Q: The target is an SCP2 domain-containing protein from Bacillaceae, with this sequence: MEKEVIRMLDECKMRYHLKALMPEKPFLVTFDNGSEAMTIALGRRVELAVVSLENPEADFLITGSPGCIQELLNGKEKLSLLSRRNEVKVTGTFRGLLFVESILTLCRVHDSEPVVI

The starting design is a 72-residue minibinder: QEEEEEEEELREIVEEMAEIWEENFEIYREEETSEEFAEEIEEMREELEAAKSRSASPESFFRFLREFFENL

The two are predicted to dock like this:
């Protein structure tokens, strides 16, 4: 999970206009795969980074199997579809879901990217 | 050259995000059974359509998105 989170955040950092769209008050998102949880801070005035290895109070929570969370973080599965199929659970507002889905999709793994070197 | 690439990225992000939102609106309208969610989704769909109608440029739409995300 950590590798996929870091990869996604690195992609966000490289996309200046995407970071500029983020709220001034950092939006906290937690990914919980049942064995571990990671919280990230998404905001235009903060370093995009993992905030804590424990599950702090998040603005948006996504819970699912390790495989589902991995696919989600790589942008290979759509958050709204996984949630509709009850493969992940989402806690938060619909406005938060639109924000998180946008980040995940825009920062997805592209076919032309190196897989591993 | 770099200014042209930044403007292209702005337009691409705005267009992709609008598509992502429209897909989500469709998914939740088809599968949504909660009246609470249905009302919020319709309100946001109307907000998006109004913003698209009044935005003459990617920069105008970018400002709409930033205001939208300020209220998460």
């Amino acid at each position: 999970m950590e590798k996929e989170v870091i990869r996604m955040l690195d992609e966000c950092k490289m996309r200046y206009h995407l970071k500029a769209l983020m709220p001034e008050k950092p939006f906290l998102v937690t990914f919980d795969n049942g064995s571990e949880a990671m919280t990230i801070a998404l905001g235009r005035r903060v370093e995009l980074a993992v905030v804590s290895l424990e599950n702090p109070e998040a603005d948006f929570l996504i819970t699912g199997s390790p495989g589902c969370i991995q696919e989600l973080l790589n942008g290979k599965e759509k958050l709204s579809l996984l949630s509709r199929r009850n493969e992940v659970k989402v806690t938060g507002t619909f406005r938060g879901l639109l924000f998180v889905e946008s980040i995940l999709t825009l920062c997805r793994v592209h076919d032309s990217e190196p897989v591993v070197i | 050259q770099e200014e042209e690439e930044e403007e292209e990225e702005l337009r691409e992000i705005v267009e992709e995000m609008a598509e992502i939102w429209e897909e989500n609106f469709e998914i939740y309208r088809e599968e949504e059974t909660s009246e609470e969610f249905a009302e919020e989704i319709e309100e946001m769909r109307e907000e998006l359509e109004a913003a698209k109608s009044r935005s003459a440029s990617p920069e105008s739409f970018f400002r709409f998105l930033r205001e939208f995300f300020e209220n998460l």

Where do they meet?

A: The binder's three helices face a mostly helical surface of the target, which includes H17 to L21, S80 to R84 and F94 to L106, with loop residues such as R44 and K78 alongside. Every structure and binding effect here is a computed prediction, not a measurement. Each candidate is compared with the parent, the best design up to that point.

Q: Do I20D and N24R together push the binder's affinity up or down?

A: Down, by prediction. In helix 1, I20 rests against target E101, S102, T105 and L106, while N24 hydrogen-bonds to target K78 and S80. The replacements form salt bridges, D20 with target K78 and R24 with target E101, but D20 also sits near the like charge of E101. The new ion pairs probably fail to repay the lost packing and hydrogen bonds.

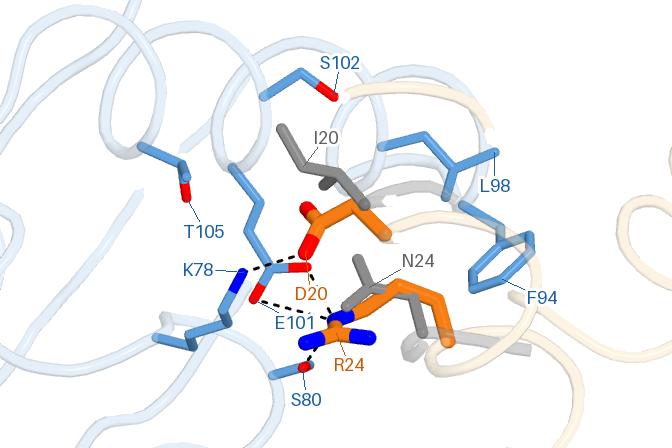
N24R and I20D near target K78, S80 and E101, with old side chains gray, new ones orange and target residues blue. The close-ups each come from a single predicted structure, whose polar contacts are dashed; a bond that most other predictions lack is treated as absent in the text.

Q: I only have budget for variants that improve binding. Does E9I with Y28R qualify?

A: It doesn't; predicted binding is flat. In helix 1, I9 settles against target H17, which E9 only grazes. R28 keeps the tyrosine's contact with target F94 but trades S80 for L97, and binder N24 switches hydrogen-bond partners. Gains and losses may cancel.

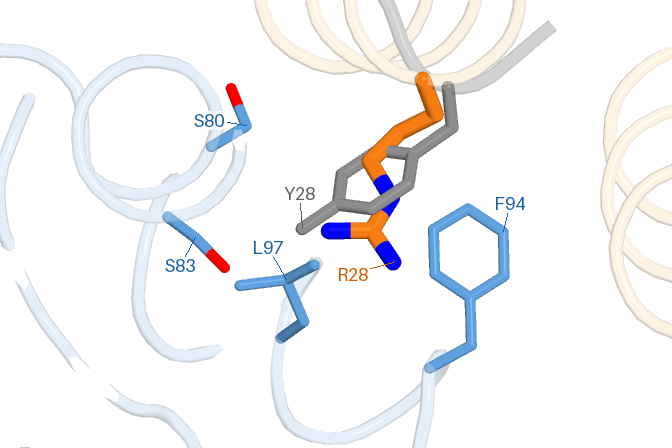
Y28R with target S80, S83, F94 and L97.

Q: Suppose someone swapped in M44I and L72D. Would that be an upgrade?

A: No, the prediction is more of a wash. In helix 2, I44 stays on target R95 and exchanges F94 for L98. The binder's terminal L72 lies against target P23, F27, R95 and F99, whereas aspartate hardly engages. The contacts don't show why that loss costs so little.

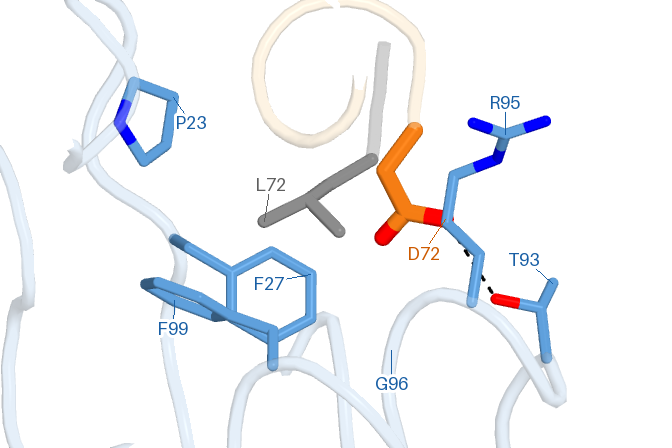
L72D with target P23, F27, R95 and F99.

Q: Which way do E9L and R66Y move affinity?

A: Neither way, it seems from the prediction. L9, like the glutamate, only skims the target. In helix 3, R66 touches target L21, whereas Y66 lies against target R44 and hydrogen-bonds to it. Binder M17 also shifts from target L21 to L106, with no net benefit.

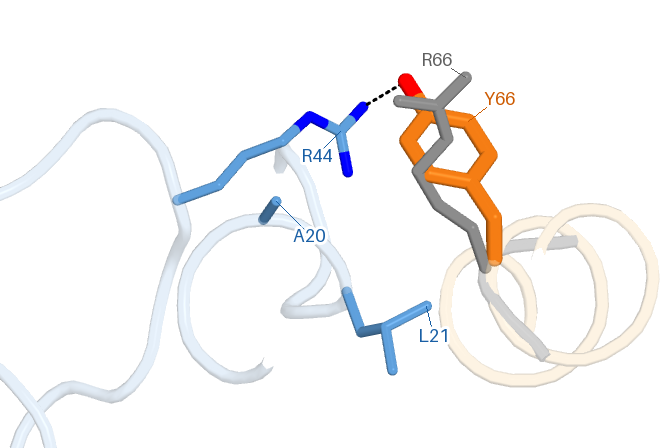
R66Y with target A20, L21 and R44.

Q: Does W21F earn a place in the budget?

A: It does; predicted binding goes up, and this becomes the parent. Both rings rest on target L98 from helix 1, but phenylalanine gives up tryptophan's hydrogen bond to target S102. That bond appears dispensable. The smaller ring may fit more comfortably, though the contacts don't establish that.

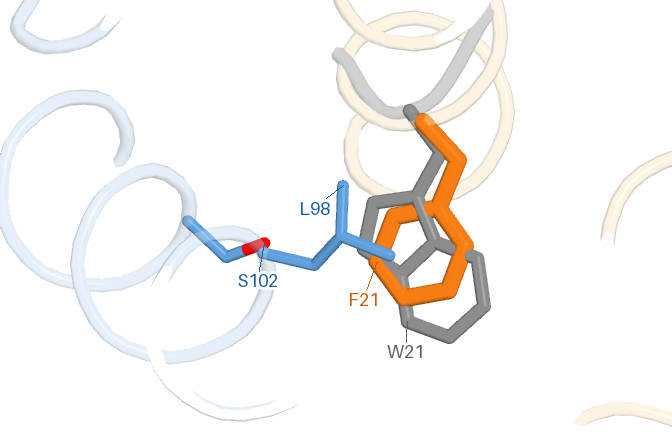
W21F with target L98 and S102.

Q: Would F69S plus L72D be an upgrade?

A: No, a predicted downgrade. F69 in helix 3 covers target L21 and F99, while serine reaches only P23. D72 holds no lasting contact, and binder E70 loses its salt bridge to target R44. Making both positions polar probably leaves too little to cover this hydrophobic patch.

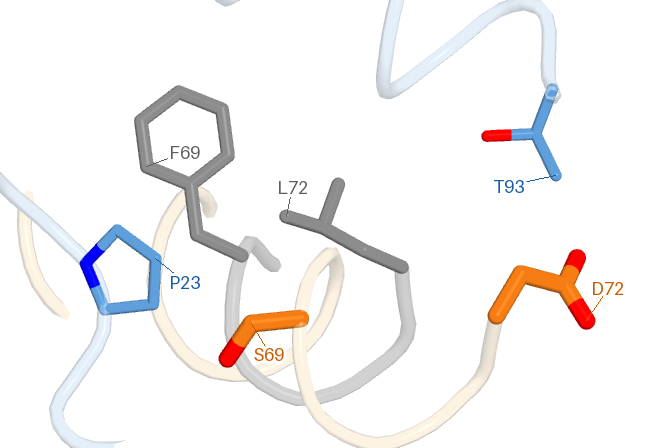
L72D and F69S near target P23 and T93, with the old binder superimposed on the new pose.

Q: What's your opinion of F62V with L72V, up or down?

A: Down, in the prediction. F62 in helix 3 spans target H17, A20 and L21, of which valine retains only L21. V72 keeps most of leucine's partners, exchanging target P23 for G96. The lost ring is a plausible cause, but the pair can't be separated.

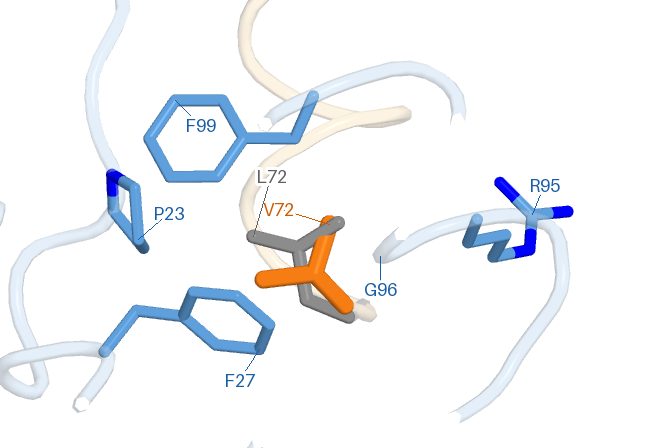
L72V with target P23, F27, R95, G96 and F99.

Q: Do T33I and F69A qualify as an improvement?

A: They don't; computed binding is level. I33, in a binder loop, finds target R84, where threonine has no stable partner. A69 keeps target L21 but loses F99. New contacts, including binder F37 and E40 against target T93, may offset the missing ring.

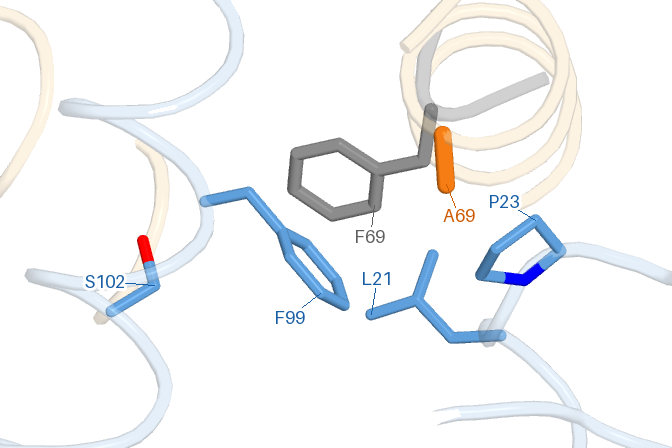
F69A with target L21, P23, F99 and S102.

Q: Suppose L65F and R66Y go in together. An upgrade?

A: Yes, a predicted upgrade, and both carry forward. In helix 3, F65 reaches target L21, which leucine only brushes. In this parent R66 sits against target R44, positive beside positive, and tyrosine replaces that repulsion with a hydrogen bond. R66Y brings no gain alongside E9L, so F65 may matter, though it is never tested alone.

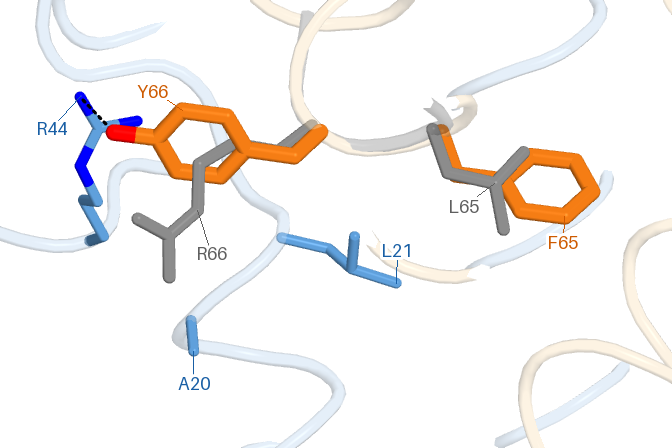
R66Y and L65F with target A20, L21 and R44.

Q: Does N24Y raise or lower affinity?

A: It lowers predicted affinity. N24 hydrogen-bonds to target S80 and touches L98. Tyrosine adds target F94, L97 and E101, with hydrogen bonds to E101 and the S80 backbone. However, binder I27, Y28 and F62 each lose a partner, suggesting that the bulk disturbs the wider fit.

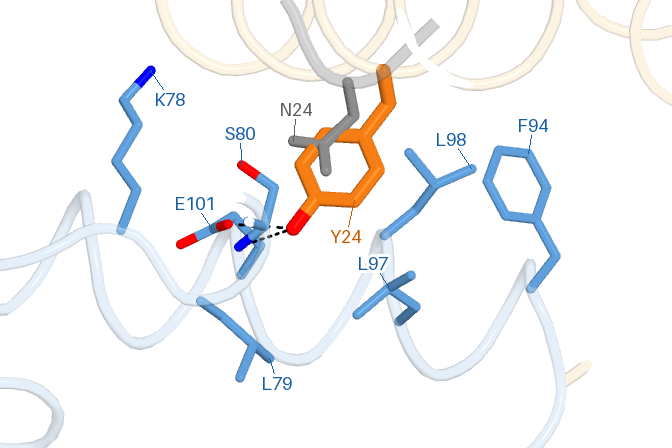
N24Y with target S80, F94, L97, L98 and E101.

Q: Is I13L with F21Q worth funding?

A: No; predicted binding hardly changes. In helix 1, L13 keeps target H17 and trades L18 for L106. Q21 gives up the ring's contact with target L98 but hydrogen-bonds to S102, while binder F69 picks up L98. That may compensate.

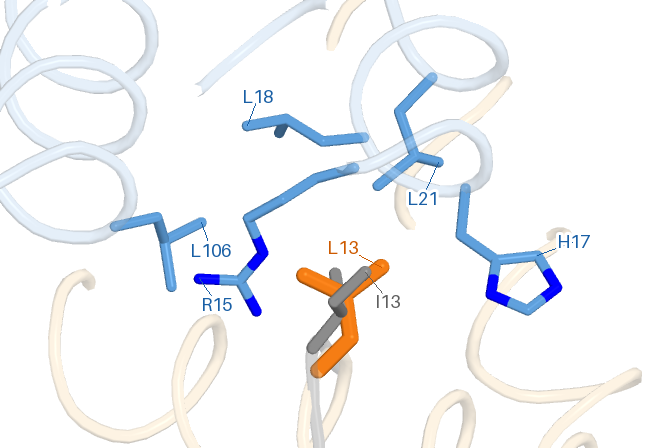
I13L with target H17, L18 and L106.

Q: Would swapping in F25L and I27F be a step up?

A: No, a draw in the prediction. In helix 1, L25 holds target F94 but lets go of L98. F27 keeps isoleucine's contacts with target S80 and L81 and adds R84, including a backbone hydrogen bond. Shrinking one side chain and enlarging the other may even out.

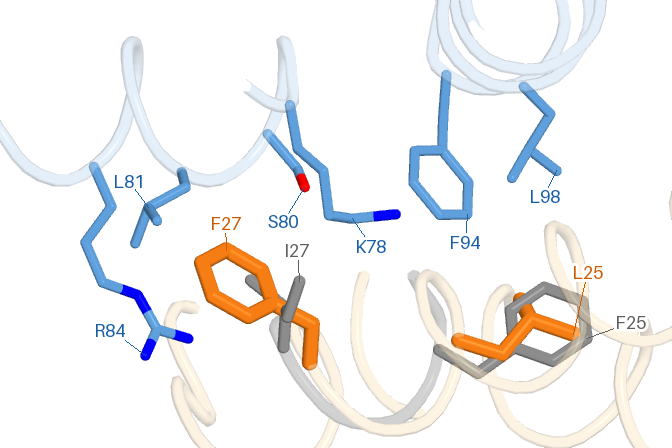
I27F and F25L with target S80, L81, R84, F94 and L98.

Q: Do F62Y and N71K send affinity up or down?

A: Up, as predicted, giving a new parent. Y62 keeps a ring on target H17 and L21, loses A20, and gains a hydrogen bond to the H17 backbone. Near the end of helix 3, K71 lies along target R95, which asparagine scarcely reaches, although their charges match. The hydrogen bond is an appealing explanation, but neither substitution is isolated.

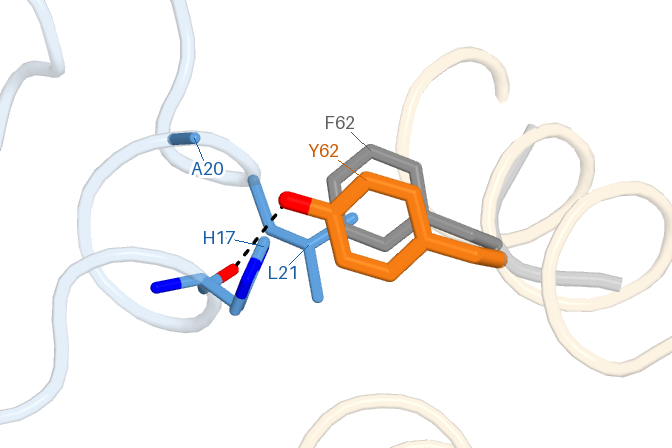
F62Y with target H17, A20 and L21.

Q: Does Y28F with F69Y make the cut?

A: It doesn't; expected binding is flat. F28 keeps target S80, F94 and L97, so the binder's hydroxyl there seems unnecessary. Y69 keeps target L21 and F99 and adds a hydrogen bond to S102, which may only repay the cost of taking a hydroxyl out of water.

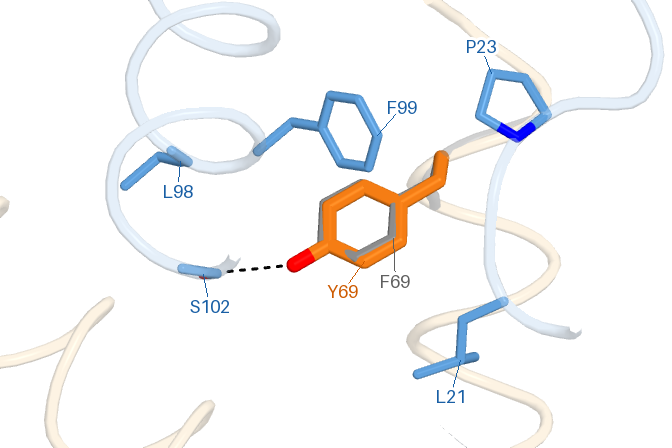
F69Y with target L21, F99 and S102.

Q: Suppose someone makes E70D. Is that an upgrade?

A: No, a predicted wash. Either acid in helix 3 forms a salt bridge with target R44, and aspartate adds a hydrogen bond to the backbone of target E24. Side-chain length seems to matter little when the charge is preserved.

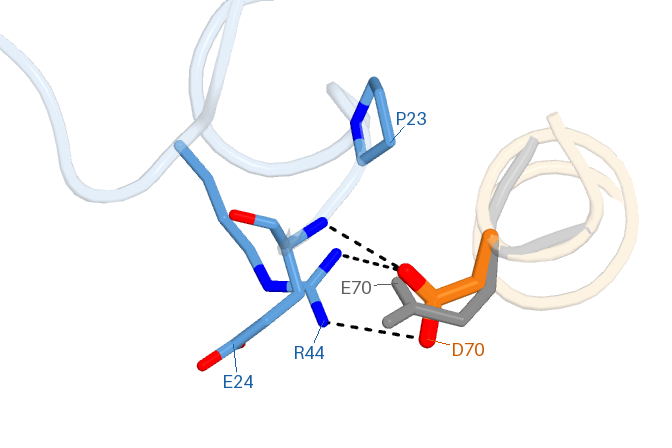
E70D with target P23, E24 and R44.

Q: Which direction does I41F take affinity?

A: Down, computationally. Isoleucine and phenylalanine both meet target F94 from helix 2, so the ring gains no partner. The salt bridge to target R84 also passes from binder E30 to E31. Crowding is possible, but the contacts don't settle it.

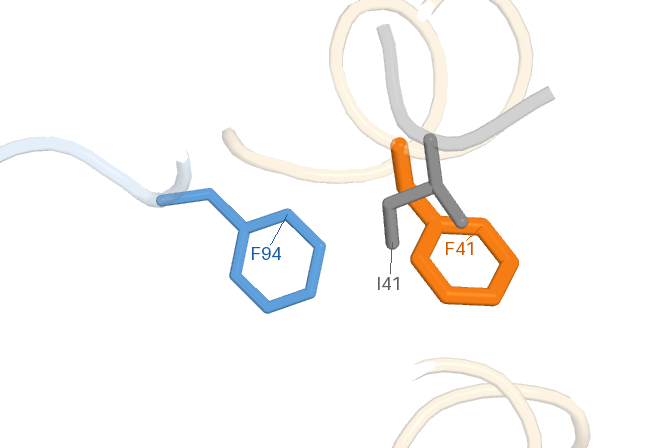
I41F with target F94.

Q: Would E9I with E12R justify the expense?

A: It would; predicted binding rises, and both join the parent. I9 touches target H17, as E9 does in this parent, while position 12 in helix 1 has no persistent contact either way. A nonpolar neighbour may suit the histidine ring, or the binder's reduced negative charge may help. E9I is neutral when paired with Y28R, and the contacts leave this gain unexplained.

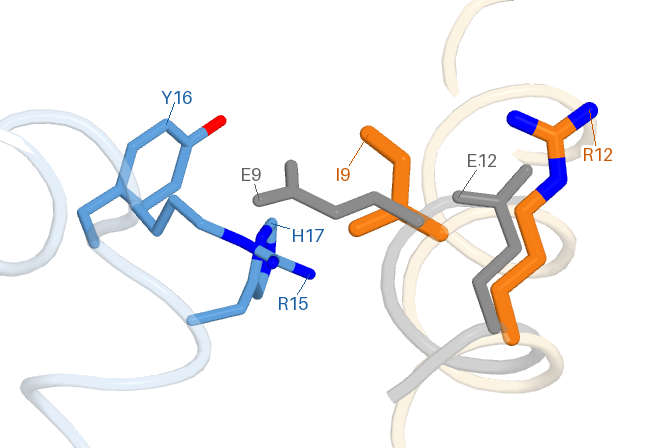
E9I and E12R with target R15, Y16 and H17.

Q: Would I41Q be an upgrade?

A: No, a downgrade by prediction. Glutamine still touches target F94, but sets a polar amide against an aromatic ring. Since phenylalanine also fares worse here, the position seems to suit a compact hydrophobic side chain.

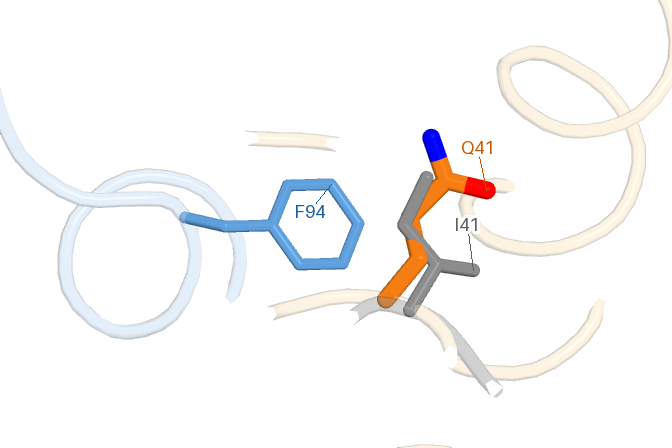
I41Q with target F94.

Q: And F37L with Y66K, up or down?

A: Neither, the prediction suggests, so the parent stays. L37 in helix 2 keeps the contact with target F94. K66 loses tyrosine's hydrogen bond and puts a positive charge beside target R44, while binder F65 slips off target L21. Binder E70 gains a hydrogen bond to the target E24 backbone, but the contacts don't fully explain the tolerance.

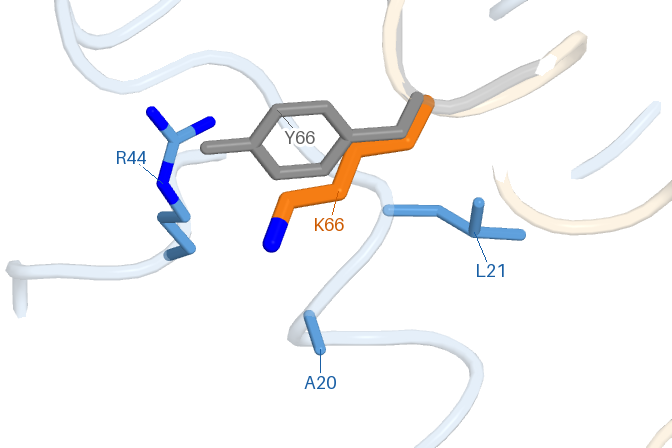
Y66K with target A20, L21 and R44.

Q: Which design is best overall?

A: The one carrying E9I, E12R, W21F, F62Y, L65F, R66Y and N71K. It is predicted to bind far better than the start, with a confidently modelled interface: QEEEEEEEILRRIVEEMAEIFEENFEIYREEETSEEFAEEIEEMREELEAAKSRSASPESFYRFFYEFFEKL

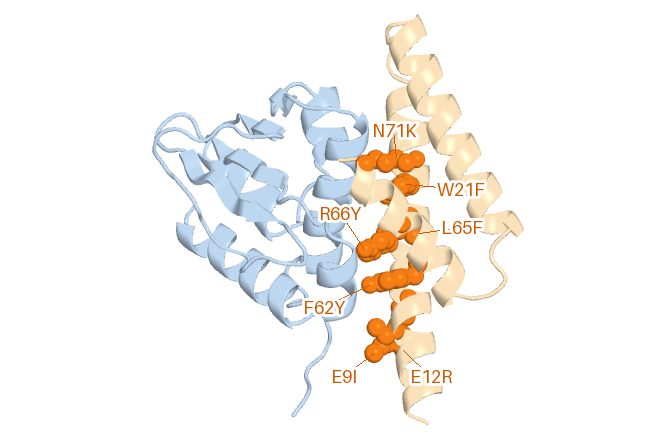
The final complex, with the target pale blue, the binder pale orange and side chains that differ from the start as orange spheres.

Q: What does this target want from a binder?

A: The predictions favor broad hydrophobic coverage with polar contacts around it. Binder F21, F25, Y28, F37, I41, M44 and F68 cover the target stretch from F94 to L98. Binder I9, L10, I13 and Y62 surround target H17, while F65, F69 and L72 cover the patch formed by target L21, F27 and F99. Acids at binder positions 23, 30 and 70 pair with target K78, R84 and R44.

The clearest preferences on the binder are phenylalanine over tryptophan at 21, asparagine over tyrosine at 24, and isoleucine over phenylalanine or glutamine at 41. Paired substitutions more tentatively support rings at 62 and 65. Tyrosine at 66 complements target R44, though lysine is tolerated, and either acid serves at 70.

The predictions argue against charging 20 and 24 together, shrinking 62 and 72 together, or making both 69 and 72 polar. An extra hydrogen bond or salt bridge does not reliably improve predicted binding, especially when existing packing is lost to make it.